Q: What surface does this binder cover?

A: A mostly helical face of a GatB/YqeY domain-containing protein from Thiotrichales, where hydrophobic side chains lie among charged ones. Every structure and binding outcome here is computed, not measured.

Q: The target sequence is: MSQIFDQLTLDMKESMKNKDKNRLTTIRMAMSVIKQKQIDEKIQITDEVVIAVITKMIKQRQDSFDQYIKANRAELAEGEKREIEILTQYMPKQLSDEEVVAIVQKAIESVGATSMKEIGKIMASVKKELAGRTDMSKVSAIVKSNLA

The 83-residue minibinder, our first parent sequence, is: PREFLELPEAERARRLRRLVRRYRDELVRAEDDEAVFRRIFGGYAPGFTPADNALIGELVKRALADGQEDRAVEILLRLLAAQ

Binder Leu79, in helix 5, rests against target Leu76. Is L79A a favourable swap?

A: Yes, it is predicted to be, and the mutant becomes the parent sequence. Ala79 only grazes Leu76, while binder Glu9, Ile56 and Asp66 gain contacts with target Lys21, Tyr68 and Gln60, respectively. The smaller side chain may let the binder settle differently.

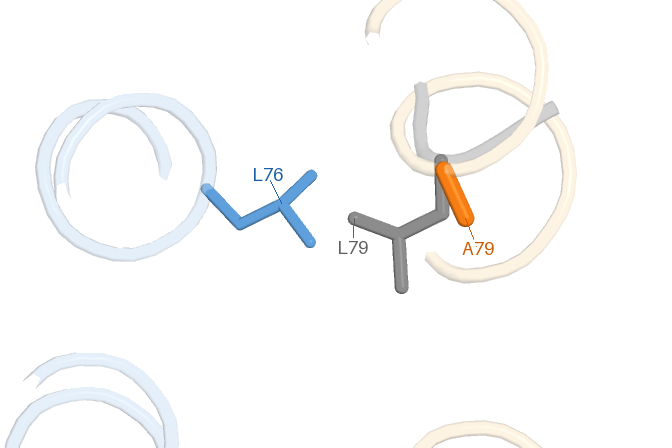
L79A beside target Leu76, with the old side chain gray, the new orange and target residues blue. Each close-up shows one of several predicted models, with close polar atoms joined by dashes; the text goes by what most predictions agree on, which may be fewer bonds.

Q: Binder Leu55 touches target Gln67 and Tyr68, Asp66 hydrogen-bonds to target Gln60, and Glu74 meets target Thr25 and Met29. Does L55S/D66W/E74M help or harm?

A: It greatly harms predicted binding. Ser55 keeps only Tyr68, Trp66 meets Gln60 without the hydrogen bond, and Met74 keeps only Thr25. Thinner packing may contribute, though no swap is isolated.

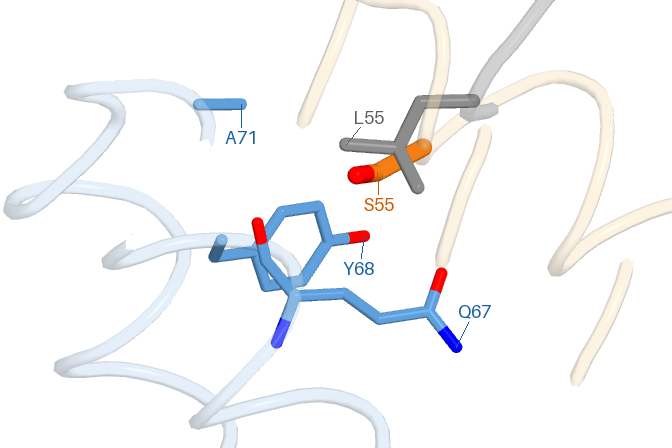
L55S beside target Gln67, Tyr68 and Ala71.

Q: Binder Asp52 pairs with target Arg73, while Asp70 and Glu74 both touch target Met29. With D52E/D70S/E74D, do we lose affinity?

A: No, we gain predicted affinity, and all three carry forward. Glu52 keeps the salt bridge, Ser70 skims Met29, and Asp74 lies against it, near target Glu83. Less charge beside the methionine may help, but the credit cannot be divided.

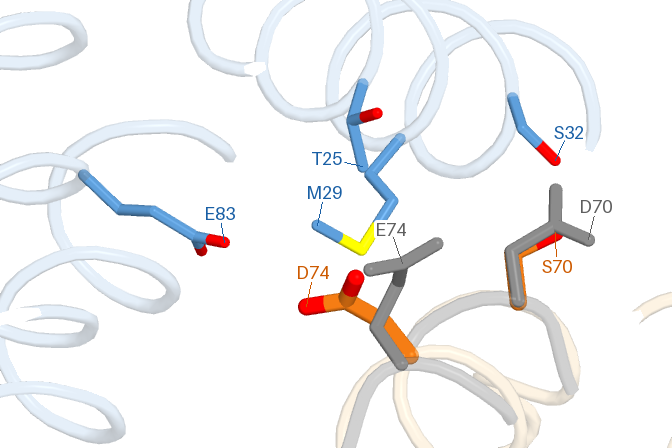
E74D and D70S beside target Thr25, Met29, Ser32 and Glu83.

Q: Binder Glu52 and Arg62 form salt bridges with target Arg73 and Asp63, and Ile56 touches target Tyr68. Does E52G/I56M/R62E reduce affinity?

A: Yes, predicted affinity drops sharply, and no reliable binding arrangement emerges. Removing two charge pairs and putting glycine in helix 4 are plausible causes.

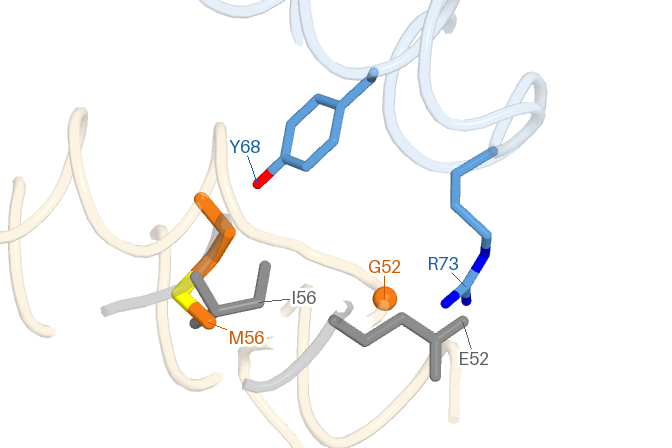
E52G and I56M overlaid on the parent pose, near target Tyr68 and Arg73.

Q: With those bridges intact in the parent sequence and binder Asp74 on target Met29, which way does E52D/R62Q/D74I move binding?

A: Upward in the predictions, giving a new parent sequence. Asp52 still pairs with target Arg73, Gln62 gives up its bridge, and Ile74 covers target Thr25 and Met29. A hydrophobic side chain probably suits that patch better than an acid near target Glu83, though the swaps come together.

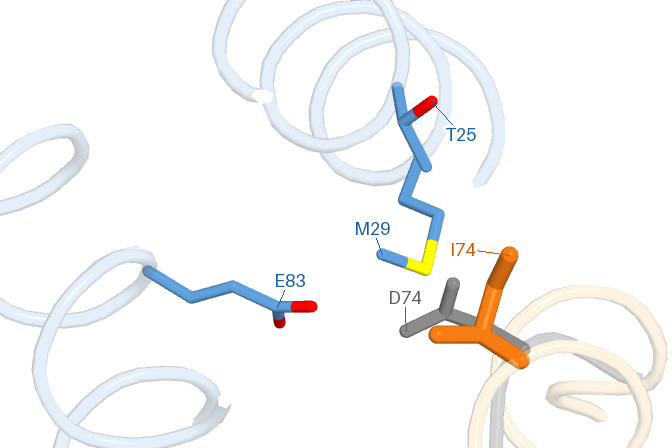
D74I beside target Thr25, Met29 and Glu83.

Q: Binder Asp52 pairs with target Arg73, which Ala82 brushes, and Leu59 lies on target Ser64 and Tyr68. Is D52E/L59M/A82D favourable?

A: No, it is computed to be unfavourable. Glu52 keeps its bridge and Met59 adds target Gln67. Asp82 also pairs with Arg73 but sits against target Glu75, where repulsion may outweigh the gain.

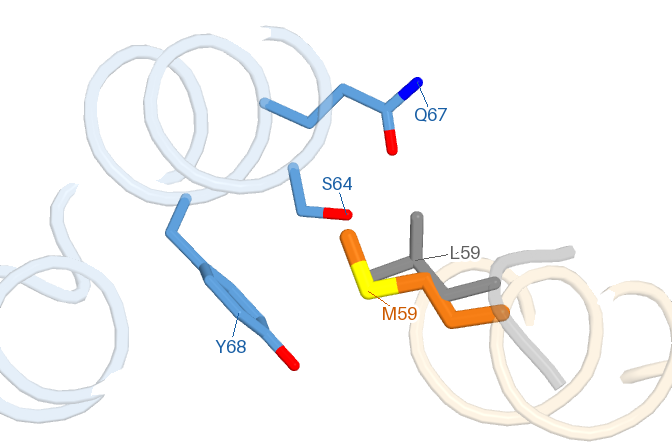
L59M beside target Ser64, Gln67 and Tyr68.

Q: Binder Arg71 hydrogen-bonds to target Ser64 and pairs with target Glu80. Leu59 also touches Ser64, and Ala79 grazes target Leu76. Does L59I/R71Q/A79G help or harm?

A: It harms modelled binding badly. Ile59 trades Ser64 for target Gln67, Gln71 bonds to target Arg61 and Glu83 instead, and Gly79 still grazes Leu76. Both the lost salt bridge and a glycine-loosened helix could matter.

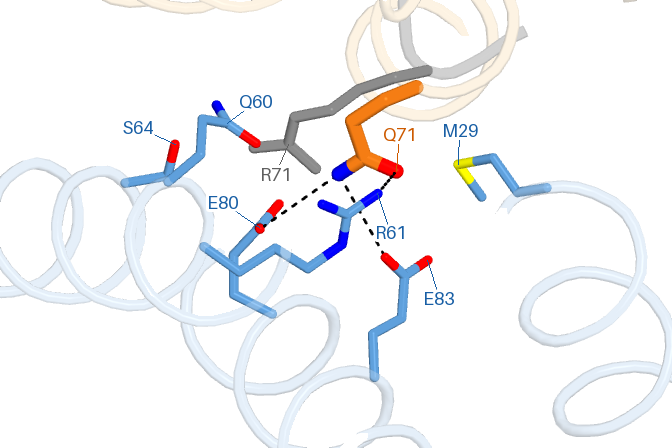
R71Q among target Arg61, Ser64, Glu80 and Glu83.

Q: Binder Ala13 has no lasting target contact, while Glu58 and Ser70 skim target Gln67 and Met29. Do we lose affinity with A13E/E58K/S70A?

A: No, predicted affinity is about the same, and the parent sequence stays. The replacements remain just as peripheral, which probably explains the tolerance.

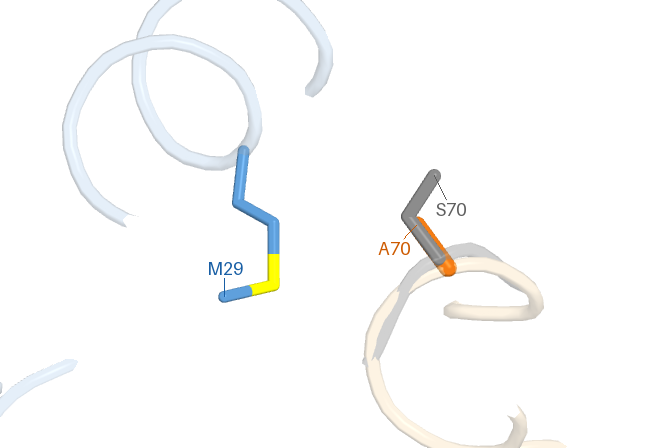
S70A beside target Met29.

Q: Does S70D alone, at that light contact with target Met29, reduce affinity?

A: No, computed affinity seems steady, and the swap is not kept. Asp70 leans more fully on Met29 to no evident effect, so removing this charge may have mattered little earlier.

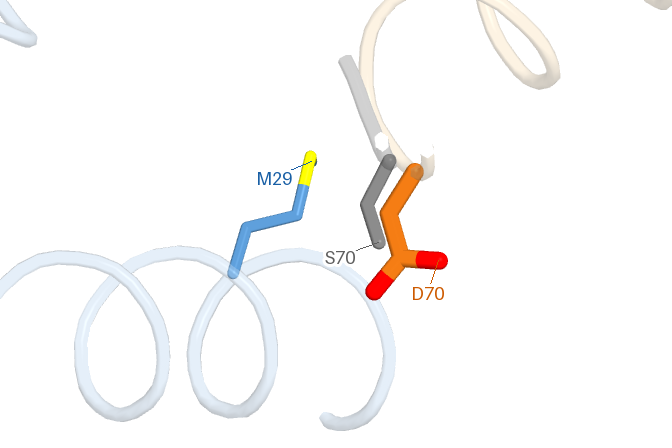
S70D beside target Met29.

Q: Binder Ile56 and Leu59 touch target Tyr68, and Arg71 pairs with target Glu80. Where does I56Y/L59H/R71E move binding?

A: Far downward in the predictions, leaving no trustworthy pose. Glu71 would face another acid, and the new rings may fit poorly around Tyr68.

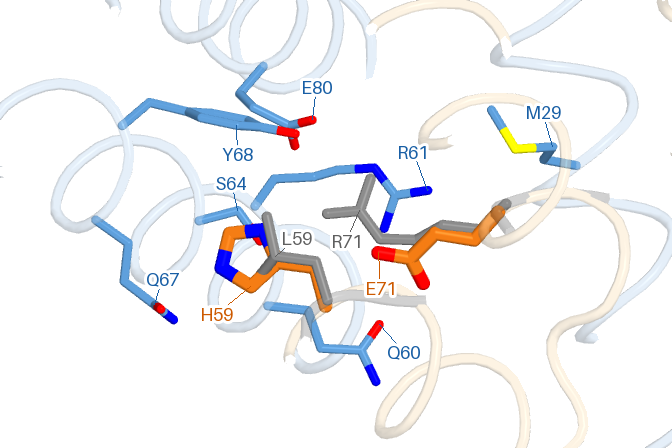
R71E and L59H overlaid on the parent pose, near target Ser64, Tyr68 and Glu80.

Q: Binder Gln62 brushes target Gln67, Asp66 bonds to target Gln60, and Arg71 holds target Ser64 and Glu80. Is Q62V/D66A/R71W favourable?

A: No, it is predicted to be strongly unfavourable, and the binder's placement is uncertain. Stripping out several polar links is a likely reason.

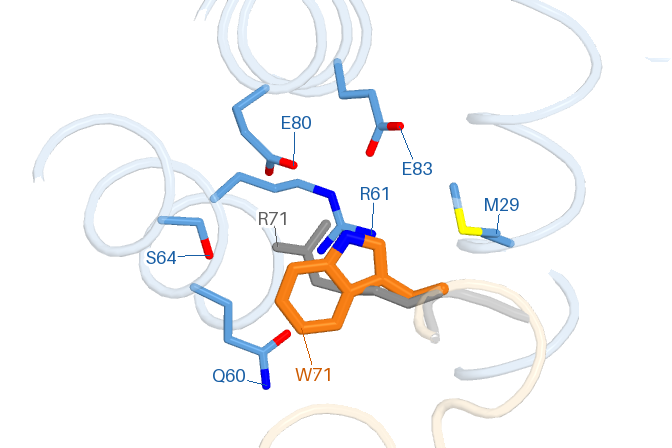
R71W overlaid on the parent pose, near target Gln60, Ser64 and Glu80.

Q: Binder Leu55 and Leu59 sit against target Tyr68, and Ala82 just reaches target Glu75. Does L55T/L59Y/A82D help or harm?

A: It severely harms predicted binding. With no dependable pose, disrupted leucine packing and an acid near Glu75 are only possible explanations.

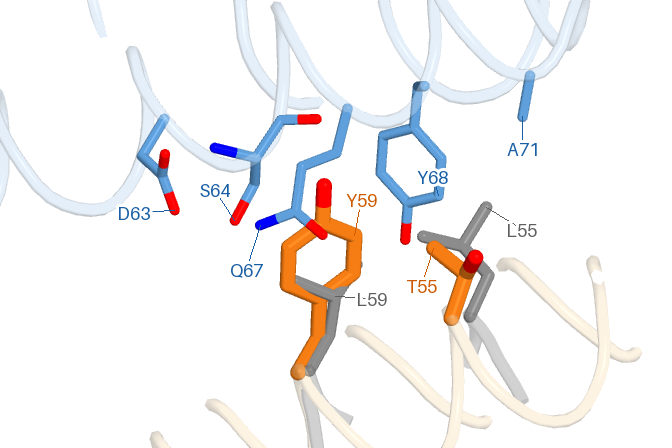
L59Y and L55T overlaid on the parent pose, near target Ser64, Gln67 and Tyr68.

Q: Binder Ile74 covers target Thr25 and Met29. If we make I74Y, do we lose affinity?

A: Yes, expected affinity falls steeply. Tyr74 moves to target Gln60 and Arg61 and hydrogen-bonds to target Glu80. The binder shifts, losing contacts with target Lys21 and Val33, which suggests the ring does not fit where isoleucine does.

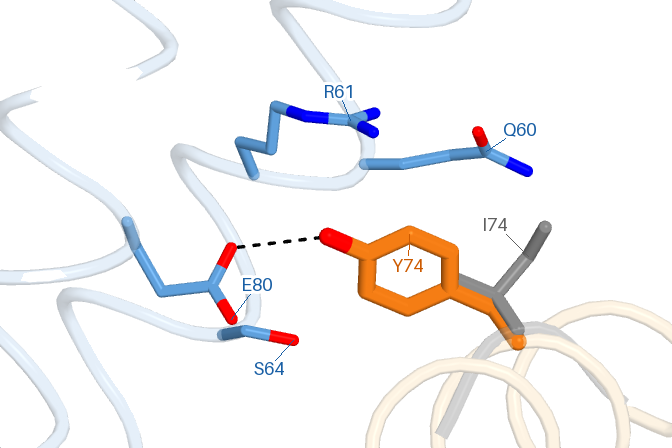
I74Y among target Gln60, Arg61, Ser64 and Glu80.

Q: L55Y/L59Q/R71Y replaces both leucines on target Tyr68 and the arginine on target Glu80. Does it reduce affinity?

A: Yes, modelled affinity decreases greatly, with no convincing complex. Hydrophobic packing and charge pairing probably suffer together.

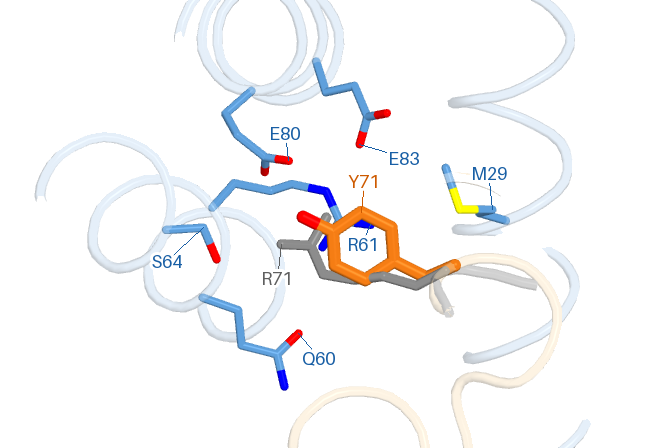
R71Y overlaid on the parent pose, near target Arg61, Ser64 and Glu80.

Q: Binder Asp66 and Arg71 engage target Gln60 and Glu80, and Ala79 skims target Leu76. Which way does D66Q/R71V/A79G move binding?

A: Steeply downward, by prediction, and the binder cannot be placed reliably. Valine cannot make arginine's polar links, and glycine may weaken helix 5.

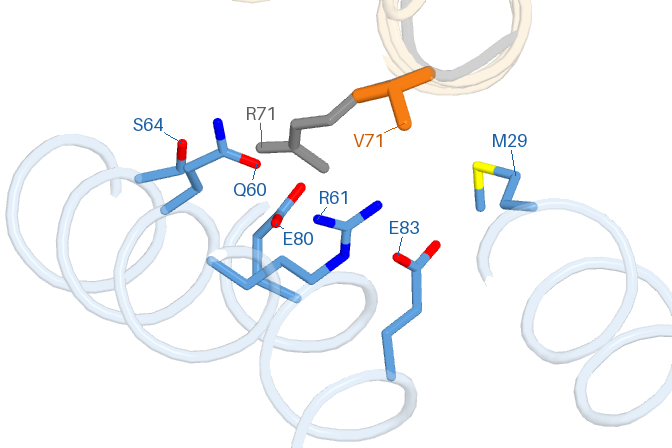
R71V overlaid on the parent pose, near target Gln60, Ser64 and Glu80.

Q: Binder Leu19 makes no consistent target contact, Ser70 grazes target Met29, and Ile74 rests on it. Is L19Q/S70D/I74E favourable?

A: No, the prediction is very unfavourable. Asp70 touches Met29, but Glu74 keeps only target Thr25. Since S70D alone is neutral, suspicion falls on losing isoleucine, although Gln19 could disturb the binder's own fold.

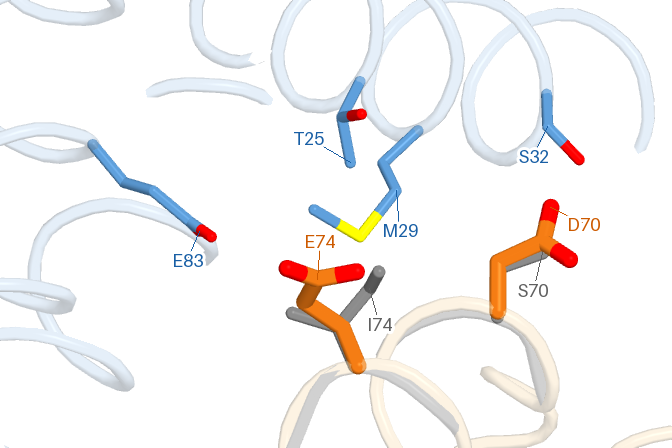
I74E and S70D beside target Thr25, Met29, Ser32 and Glu83.

Q: Binder Arg71 holds target Ser64 and Glu80 but lies near the like-charged target Arg61. Does R71W alone help or harm?

A: It greatly harms predicted binding. Trp71 lies against target Gln60 and Arg61 without either polar link, and packing thins elsewhere. Those links appear to be worth more than relief from repulsion.

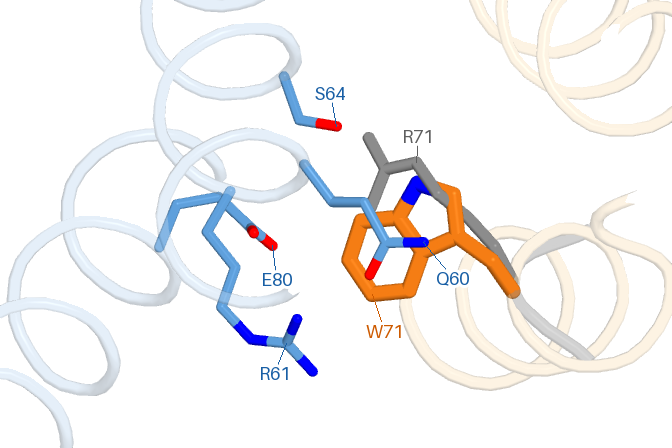
R71W among target Gln60, Arg61, Ser64 and Glu80.

Q: Which design comes out best?

A: The one carrying R62Q/D70S/E74I/L79A, predicted to bind far better than the start: PREFLELPEAERARRLRRLVRRYRDELVRAEDDEAVFRRIFGGYAPGFTPADNALIGELVKQALADGQESRAVIILLRALAAQ

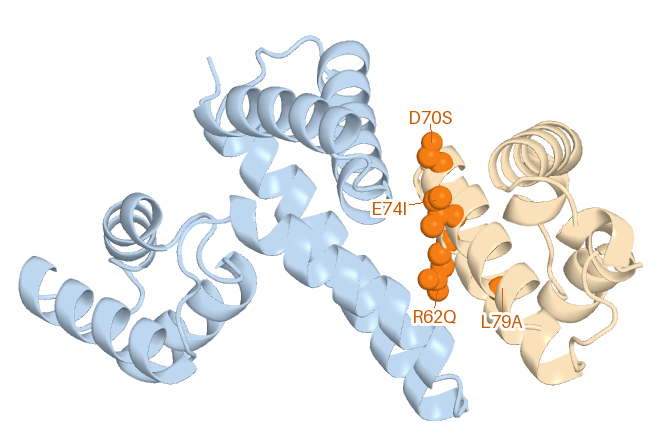
The final complex, with the target pale blue, the binder pale orange and changed side chains as orange spheres.

Q: What does this target want from a binder?

A: On binder helix 5, the predictions favour arginine at 71 for target Ser64 and Glu80, and a branched hydrophobic residue like isoleucine at 74 for target Thr25 and Met29. They prefer alanine to leucine at 79. Single swaps support these three choices.

On helix 4, they favour aliphatic side chains at 55, 56 and 59 around target Tyr68, and an acid at 52 for target Arg73, though that evidence comes from combined swaps. Binder Asp66 bonds to target Gln60, while the untested Glu9 pairs with target Lys21 and Arg78 with target Glu80 and Glu83.

Binder position 70 is tolerant. The predictions argue against replacing Arg71, putting tyrosine or an acid at 74, or bringing polar or aromatic residues into the aliphatic cluster on helix 4.